Client: My target is a PncC family amidohydrolase from Albibacterium: MAKKNAEKSLYDKNDLQSIASFLIKSKATLSVAESVTSGCLQTAFSLAEGATMFFQGGITVYQGGQKTRILDVEPIYGEHNEFVNSQVACQMALGANKLFLSKYAIAITGFTQQIPDHEFKNPYAYYAIAKDREIVLEGYIEAVKDDSFSIQECYTQQILKLFKNLLNGD

My starting design is an 84-residue minibinder: SRRAELYRQKREVLDRIIEIQYRLGGKPVGDMDAVRDIYVLPPRVFYDRLGAMVRAKHGDSPLVEELGRLFEEVLRLKAEIAAA

Folding the sequences together gives this model.
């Protein structure tokens, strides 16, 4: 259940069900690797009708060391910006693709609070989507929110929309 | 601010480290099988082992010596960031 505002749910039901229908029809599977969202993506996908037919599972790797140990994220690239950059997101997605043997994997790494070296920057995250051990989408998103859970919700909603659009060919 | 400057300096040092790795012909630095499980250890242990791996693979040279100095600089910057 969404904890702060029933109308600002963790996910858009239409986006979620569109994703689920596509994956089920195509017999494709999905996994997720998340840090900043701390389980929000996993929760969203678990609530899809038919989730057991496509959702393999996910992992939260909250510390850089766990990203390196579990998902084979290269630590020098990780050190560069506190494990928040495009290369790390891509490696996390490829790592999840391999770890869960899923066709698709989604990864996100980012911040929920003041960015250490940017005075006026919104919280931001890098994401990546892997398909069959190849990156098929990667990018950067921001959250214009003022508390951690709202930021996590914002990231989750954006990732669902991005993935839906990718699957539909947008 | 002072924290922002320290993070900027750390990124610059790591940019140079990455550049040297390309010039030595290996990326990532070291074998992921060898480094996967040590990054969770204290930063000093990680960078000392990474340095040893680089020296074992590439021998001594001006670039390898510079890389060693850059690893020490990352360690210094991480300590300053933690203290700031």
């Amino acid at each position: 259940m969404a904890k702060k505002n029933a109308e600002k749910s963790l996910y858009d039901k239409n986006d979620l069900q569109s994703i689920a229908s596509f994956l089920i029809k195509s017999k494709a599977t999905l996994s997720v690797a998340e840090s900043v969202t701390s389980g929000c993506l996993q929760t969203a996908f678990s609530l899809a009708e038919g989730a057991t037919m496509f959702f393999q599972g996910g992992i939260t790797v909250y510390q850089g060391g766990q990203k390196t140990r579990i998902l084979d994220v290269e630590p020098i690239y990780g050190e560069h910006n506190e494990f928040v950059n495009s290369q790390v997101a891509c490696q996390m997605a490829l790592g999840a693709n391999k770890l869960f043997l899923s066709k698709y994997a989604i990864a996100i790494t980012g911040f929920t609070q003041q960015i250490p070296d940017h005075e006026f920057k919104n919280p931001y995250a890098y994401y990546a989507i892997a398909k069959d051990r190849e990156i098929v989408l990667e990018g950067y998103i921001e959250a214009v929110k003022d508390d951690s859970f709202s930021i996590q919700e914002c990231y989750t909603q954006q990732i669902l929309k991005l993935f839906k659009n990718l699957l539909n060919g947008d | 601010s002072r924290r922002a400057e320290l993070y900027r300096q750390k990124r610059e040092v790591l940019d140079r480290i990455i550049e040297i790795q390309y010039r030595l012909g290996g990326k990532p630095v070291g074998d992921m099988d060898a480094v996967r499980d040590i990054y969770v250890l204290p930063p000093r242990v990680f960078y000392d082992r990474l340095g040893a791996m680089v020296r074992a693979k590439h021998g001594d040279s001006p670039l390898v010596e510079e890389l060693g100095r850059l690893f020490e600089e990352v360690l210094r910057l991480k300590a300053e960031i933690a203290a700031a």

Where does it sit?

Consultant: The structures and binding effects here are all computed, not observed. The binder covers a hydrophobic patch, target Pro75, Ile76 and Tyr77, flanked by the target's acidic Asp72, Glu74, Glu79, Glu82 and Asp117.

Client: Would isoleucine in place of binder Tyr7 improve our hit?

Consultant: No, it is a large predicted setback. Tyr7, in the first helix, lies against target Glu82, Pro116 and Asp117. Isoleucine gives no reliable pose, perhaps because it cannot cover that surface as a ring does.

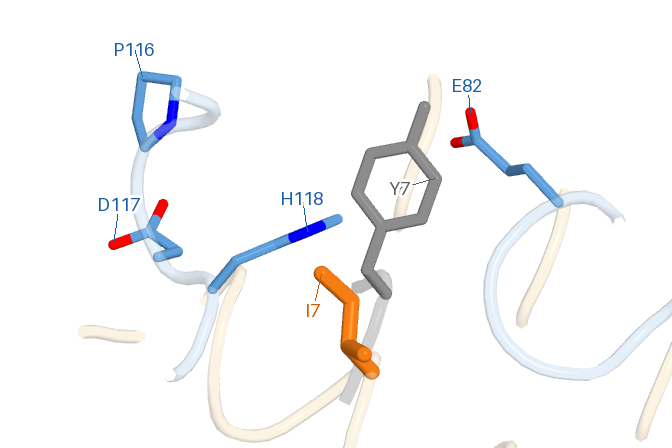
Isoleucine (orange) in place of Tyr7 (gray), with target Glu82, Pro116, Asp117 and His118 (blue). Only one of the repeated predictions is pictured each time, with dashes for its possible hydrogen bonds; some don't hold up in repeat predictions, and the text doesn't count them.

Client: Is the variant with valine in place of Ile18 a poorer binder?

Consultant: Yes, much poorer in the prediction. From the first helix, Ile18 touches target Ile76 and Tyr77, while the shorter valine reaches only Tyr77. Binder Lys10 also loses its bonds to target Glu79.

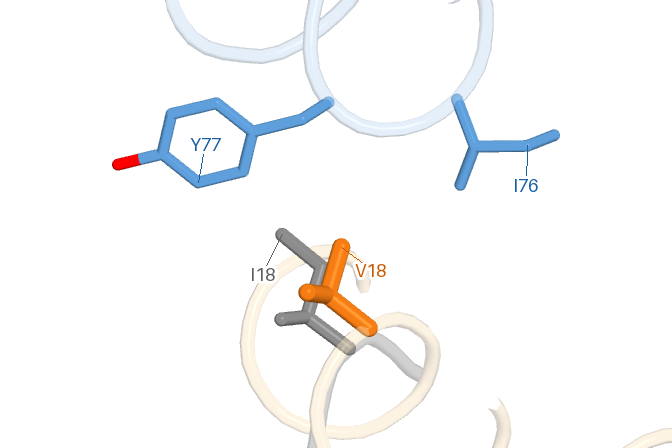
Valine in place of Ile18, with target Ile76 and Tyr77.

Client: Does threonine in place of Tyr7 lose or gain affinity?

Consultant: It is predicted to lose a great deal. No convincing complex remains, again suggesting that a small, branched side chain cannot replace the ring against target Pro116 and its neighbours.

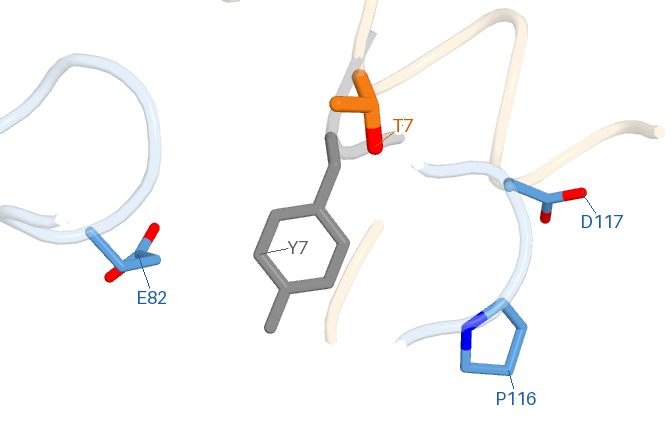
Threonine in place of Tyr7, with target Glu82, Pro116 and Asp117.

Client: How do phenylalanine in place of Ile18 and methionine in place of Lys78 change affinity?

Consultant: They sharply lower predicted affinity, leaving the pose uncertain. The ring may crowd target Ile76 and Tyr77, and methionine cannot keep the fourth helix's salt bridge to target Glu79. Either could be responsible.

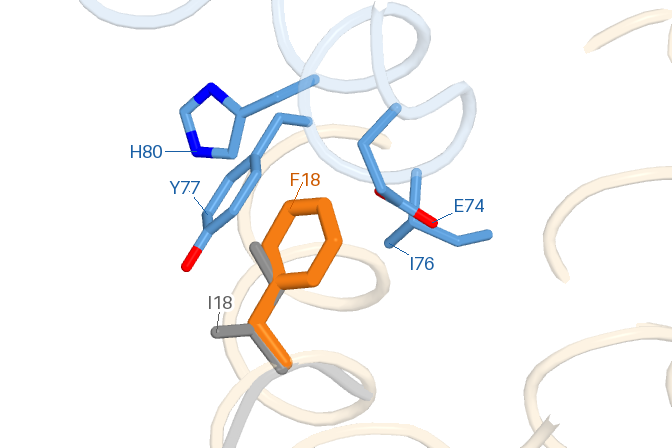
Phenylalanine in place of Ile18, overlaid on the earlier pose, with target Ile76 and Tyr77.

Client: Do arginine in place of Lys10 and lysine in place of Arg36 sacrifice binding strength?

Consultant: Yes, modelled strength falls steeply, although both charges are preserved. Arg10 keeps the salt bridge to target Glu82 but loses both the bridge and the hydrogen bond to Glu79. Lys36, in the second helix, still pairs with target Asp72, but its backbone lets go of Thr68. Charge alone seems insufficient.

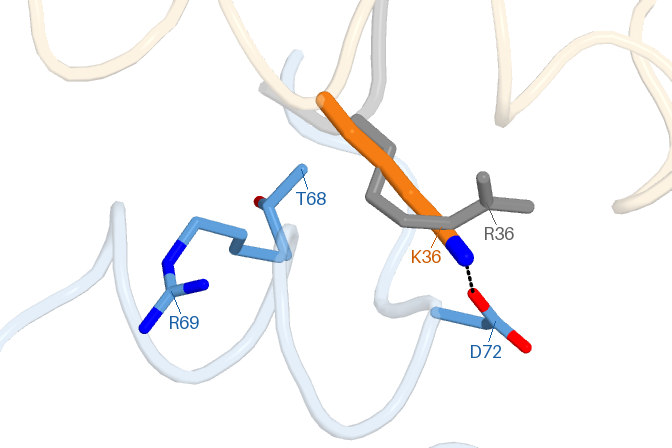
Lysine in place of Arg36, with target Thr68, Arg69 and Asp72.

Client: With tyrosine in place of Met32 and glutamine in place of Lys78, should we keep, gain or lose binding?

Consultant: Expect a large loss, with no dependable pose. Met32, in the second helix, fits against target Asp72, Glu74 and Pro75, where a rigid ring may not. Glutamine also removes a charge facing target Glu79.

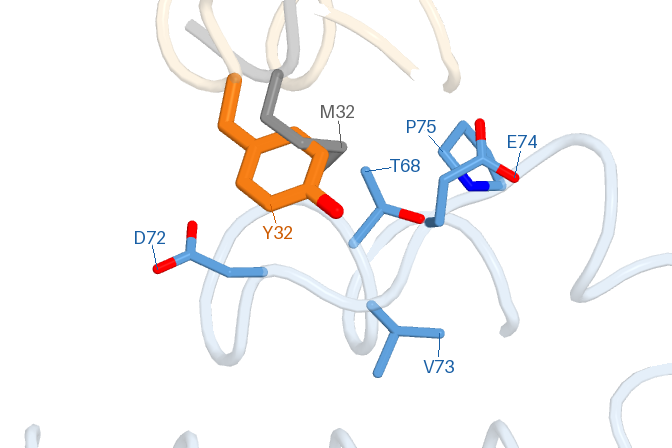
Tyrosine in place of Met32, with target Asp72, Glu74 and Pro75.

Client: Would lysine in place of Leu14 and leucine in place of Arg36 be an improvement?

Consultant: No, a major predicted setback, without a settled pose. Leu14, in the first helix, touches target Ile76, Glu79 and His80, so lysine may bury a charge there. Leucine at 36 cannot form the salt bridge to target Asp72.

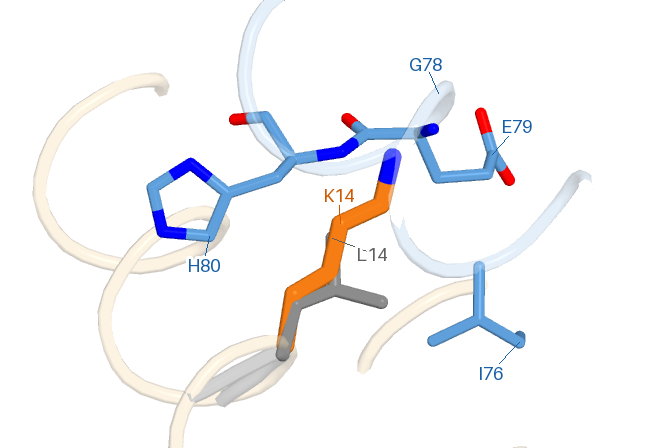
Lysine in place of Leu14, overlaid on the earlier pose, with target Ile76, Glu79 and His80.

Client: Do aspartate in place of Gln21 and glutamate in place of Arg36 make a poorer binder?

Consultant: Yes, far poorer as modelled, and its placement is unclear. Gln21 only grazes target Ile76, but Arg36 pairs with target Asp72, which would probably repel glutamate. Their separate effects are unknown.

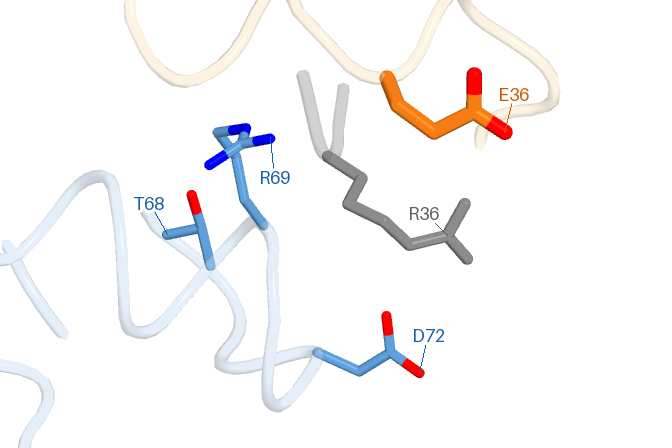
Glutamate in place of Arg36, overlaid on the earlier pose, with target Thr68, Arg69 and Asp72.

Client: Is affinity lost or gained with methionine in place of Lys10 and aspartate in place of Arg36?

Consultant: Much of the predicted affinity is lost, along with any clear pose. The swaps remove positive partners for target Glu79, Glu82 and Asp72, and bring another acid to an acidic surface.

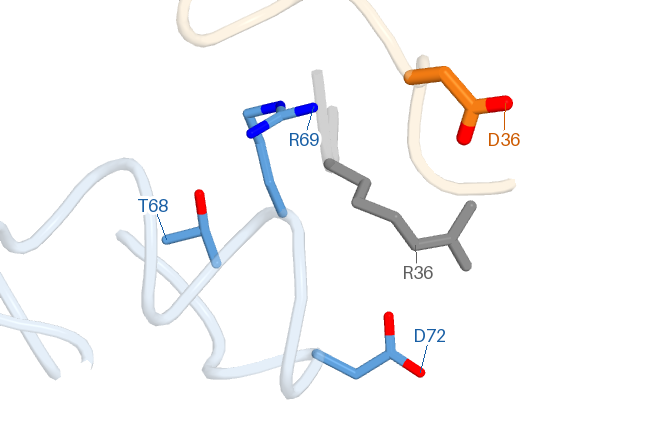
Aspartate in place of Arg36, overlaid on the earlier pose, with target Thr68, Arg69 and Asp72.

Client: What do serine in place of Leu14 and tryptophan in place of Arg36 do to affinity?

Consultant: They are expected to lower it greatly, and no credible complex emerges. Serine probably leaves a gap beside target Glu79 and His80, while tryptophan offers target Asp72 bulk without charge.

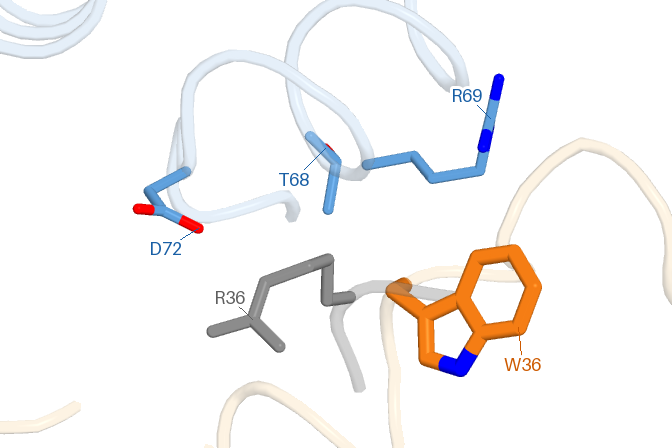
Tryptophan in place of Arg36, with target Thr68, Arg69 and Asp72.

Client: Do threonine in place of Ile18 and leucine in place of Tyr22 cost binding strength?

Consultant: Yes, the computed cost is large. Like valine, threonine holds target Tyr77 but misses Ile76, and leucine gives up a faint contact with that same Tyr77. The salt bridge from binder Arg11 to target Asp117 also disappears.

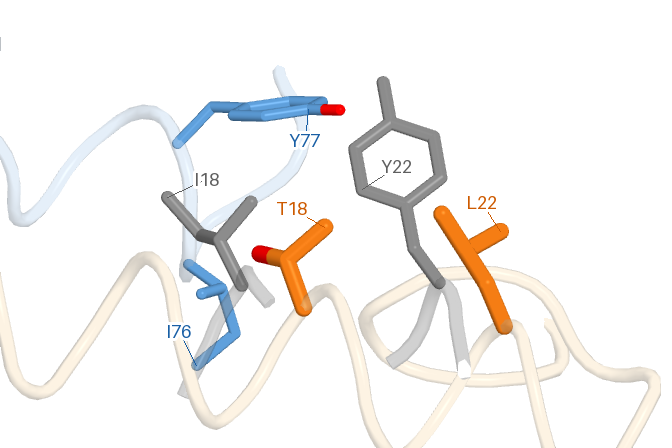
Threonine in place of Ile18 and leucine in place of Tyr22, with target Ile76 and Tyr77.

Client: Should tyrosine in place of Arg36 and lysine in place of Asp37 keep, gain or lose binding?

Consultant: They are predicted to lose binding, though less severely. Tyr36 turns to target Glu74 and Pro75, and Lys37, in the adjoining loop, takes over the bridge to target Asp72. That apparently fails to offset the losses, including Asp37's bridge to target Arg69.

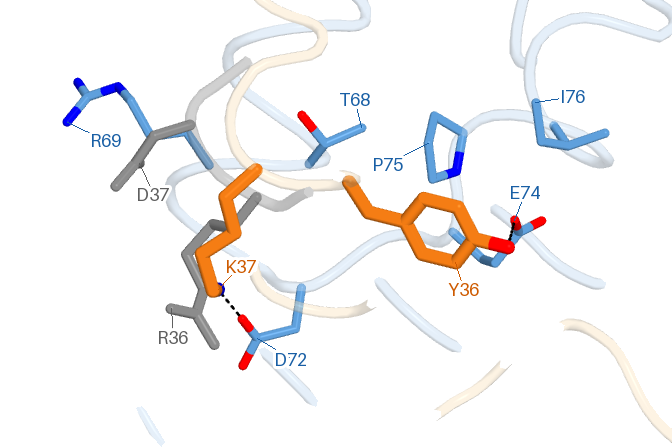
Tyrosine in place of Arg36 and lysine in place of Asp37, with target Arg69, Asp72, Glu74 and Pro75.

Client: Would threonine in place of Gly30 and valine in place of Leu75 improve our hit?

Consultant: Yes, this is a predicted improvement and becomes the current lead. Neither loop position 30 nor fourth-helix position 75 steadily touches the target, before or after, so the contacts don't explain it. Binder Leu14 even loses target Ile76, and binder Arg36 its backbone bond to target Thr68.

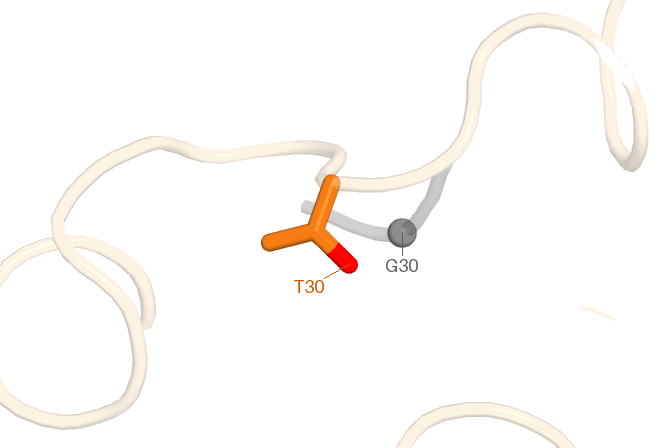
Threonine in place of Gly30.

Client: Is the variant adding methionine in place of Gln21 and methionine in place of Gly51 poorer than the current lead?

Consultant: No, it is modelled as a better binder, and both swaps carry forward. Met21, in the first helix, rests against target Ile76, which glutamine only brushed, and the bond to target Thr68 returns. Better hydrophobic packing is a plausible reason, though Met51, in the third helix, could contribute without steady target contact.

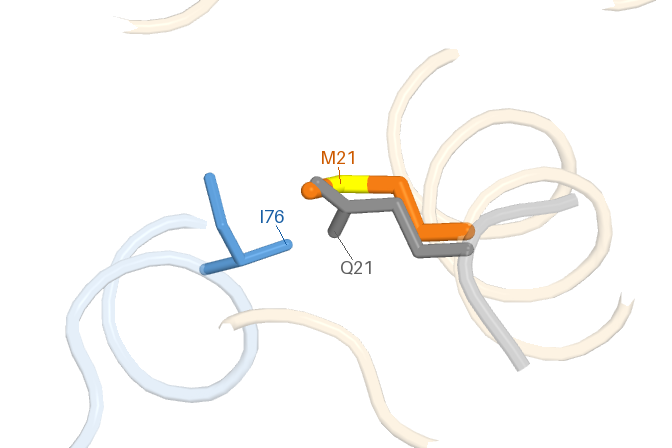
Methionine in place of Gln21, with target Ile76.

Client: Does leucine in place of Ile38 lose or gain affinity?

Consultant: It gains predicted affinity and joins the current lead. Neither side chain makes lasting target contact from this loop, so the cause is unclear.

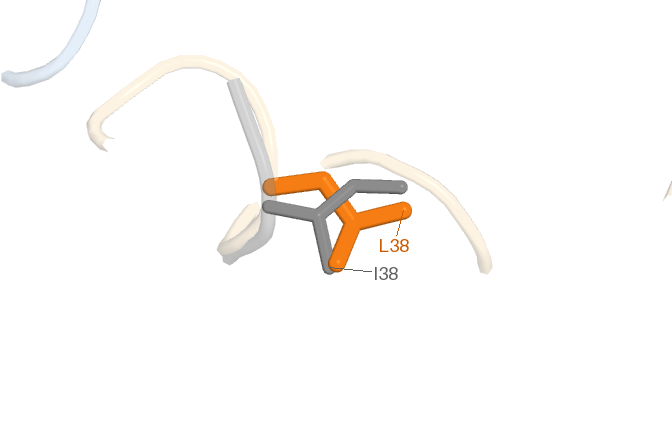
Leucine in place of Ile38.

Client: How does isoleucine in place of Lys10 change affinity?

Consultant: Computed affinity drops far below the current lead's, with no trustworthy pose. This swap isolates Lys10, suggesting that its salt bridges from the first helix to target Glu79 and Glu82 anchor the interface.

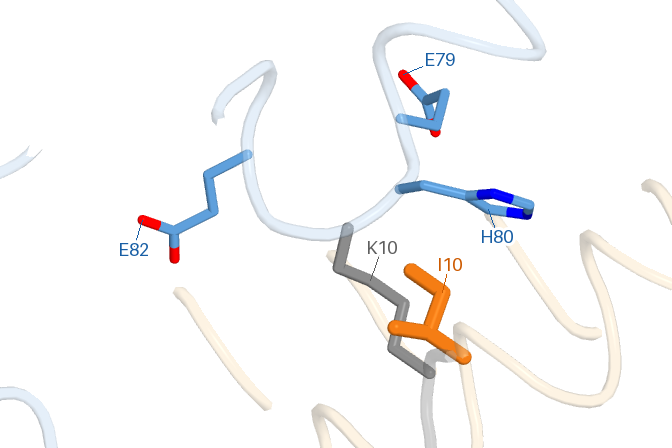
Isoleucine in place of Lys10, with target Glu79, His80 and Glu82.

Client: Does glutamine in place of Tyr47 sacrifice binding strength?

Consultant: Yes, heavily, by prediction. Tyr47 hydrogen-bonds to target Glu79 from the third helix. Glutamine can donate such bonds but seems too short here, and binder Leu50 also loses touch with target Ile76.

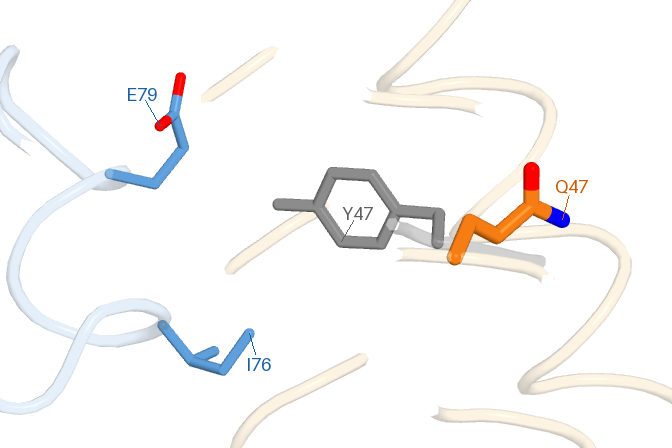
Glutamine in place of Tyr47, with target Ile76 and Glu79.

Client: Would glutamine in place of Tyr7 and aspartate in place of Met32 keep, gain or lose binding?

Consultant: A large loss is expected. Gln7 trades packing against target Glu82 and Pro116 for a hydrogen bond to Glu82. Asp32 abandons methionine's contacts along target Asp72 to Pro75, plausibly repelled by the acids there.

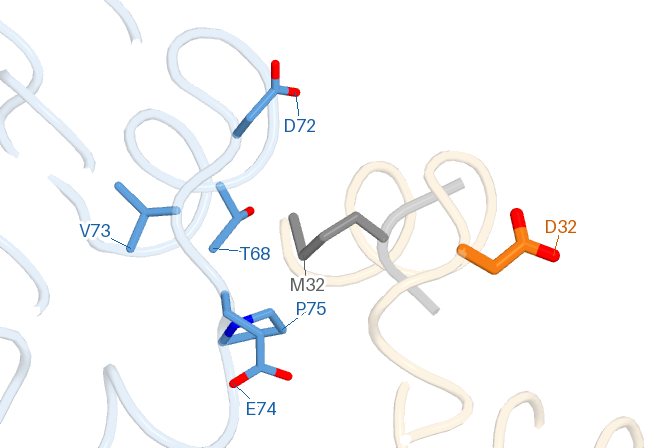
Aspartate in place of Met32, with target Asp72, Val73, Glu74 and Pro75.

Client: Which design is best overall?

Consultant: The one with methionine in place of both Gln21 and Gly51, threonine in place of Gly30, leucine in place of Ile38 and valine in place of Leu75: SRRAELYRQKREVLDRIIEIMYRLGGKPVTDMDAVRDLYVLPPRVFYDRLMAMVRAKHGDSPLVEELGRLFEEVVRLKAEIAAA

It is predicted to bind far better than the start, with a confidently modelled interface. In this complex, binder Thr30 does hydrogen-bond to target Glu74, and binder Val29 lies against target Ile76 and Tyr77.

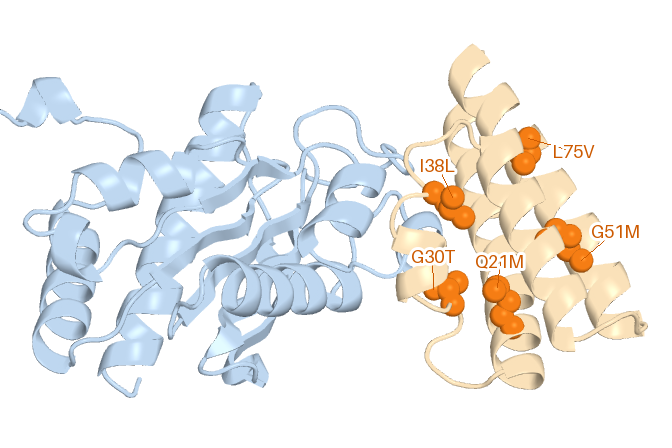
The whole final complex, target pale blue and binder pale orange, with side chains changed from the start as orange spheres.

Client: So what does this target want from a binder?

Consultant: The predictions favor hydrophobic cover for target Pro75, Ile76 and Tyr77, supplied by binder Ile18, Met21, Met32 and Leu50. Around it, they favor positive partners for the target's acids: binder Lys10 for Glu79 and Glu82, and probably binder Arg36 for Asp72 and Lys78 for Glu79, though those two change only alongside other swaps. They also favor binder Tyr7 for broad packing and Tyr47 for its reach to target Glu79. Binder Tyr39 makes wide contact but is untested.

They disfavor shrinking the side chains at 7, 18 and 47, removing those positive charges, or putting acids near target Asp72. The gains come from keeping that core intact while changing positions at its edge or outside it.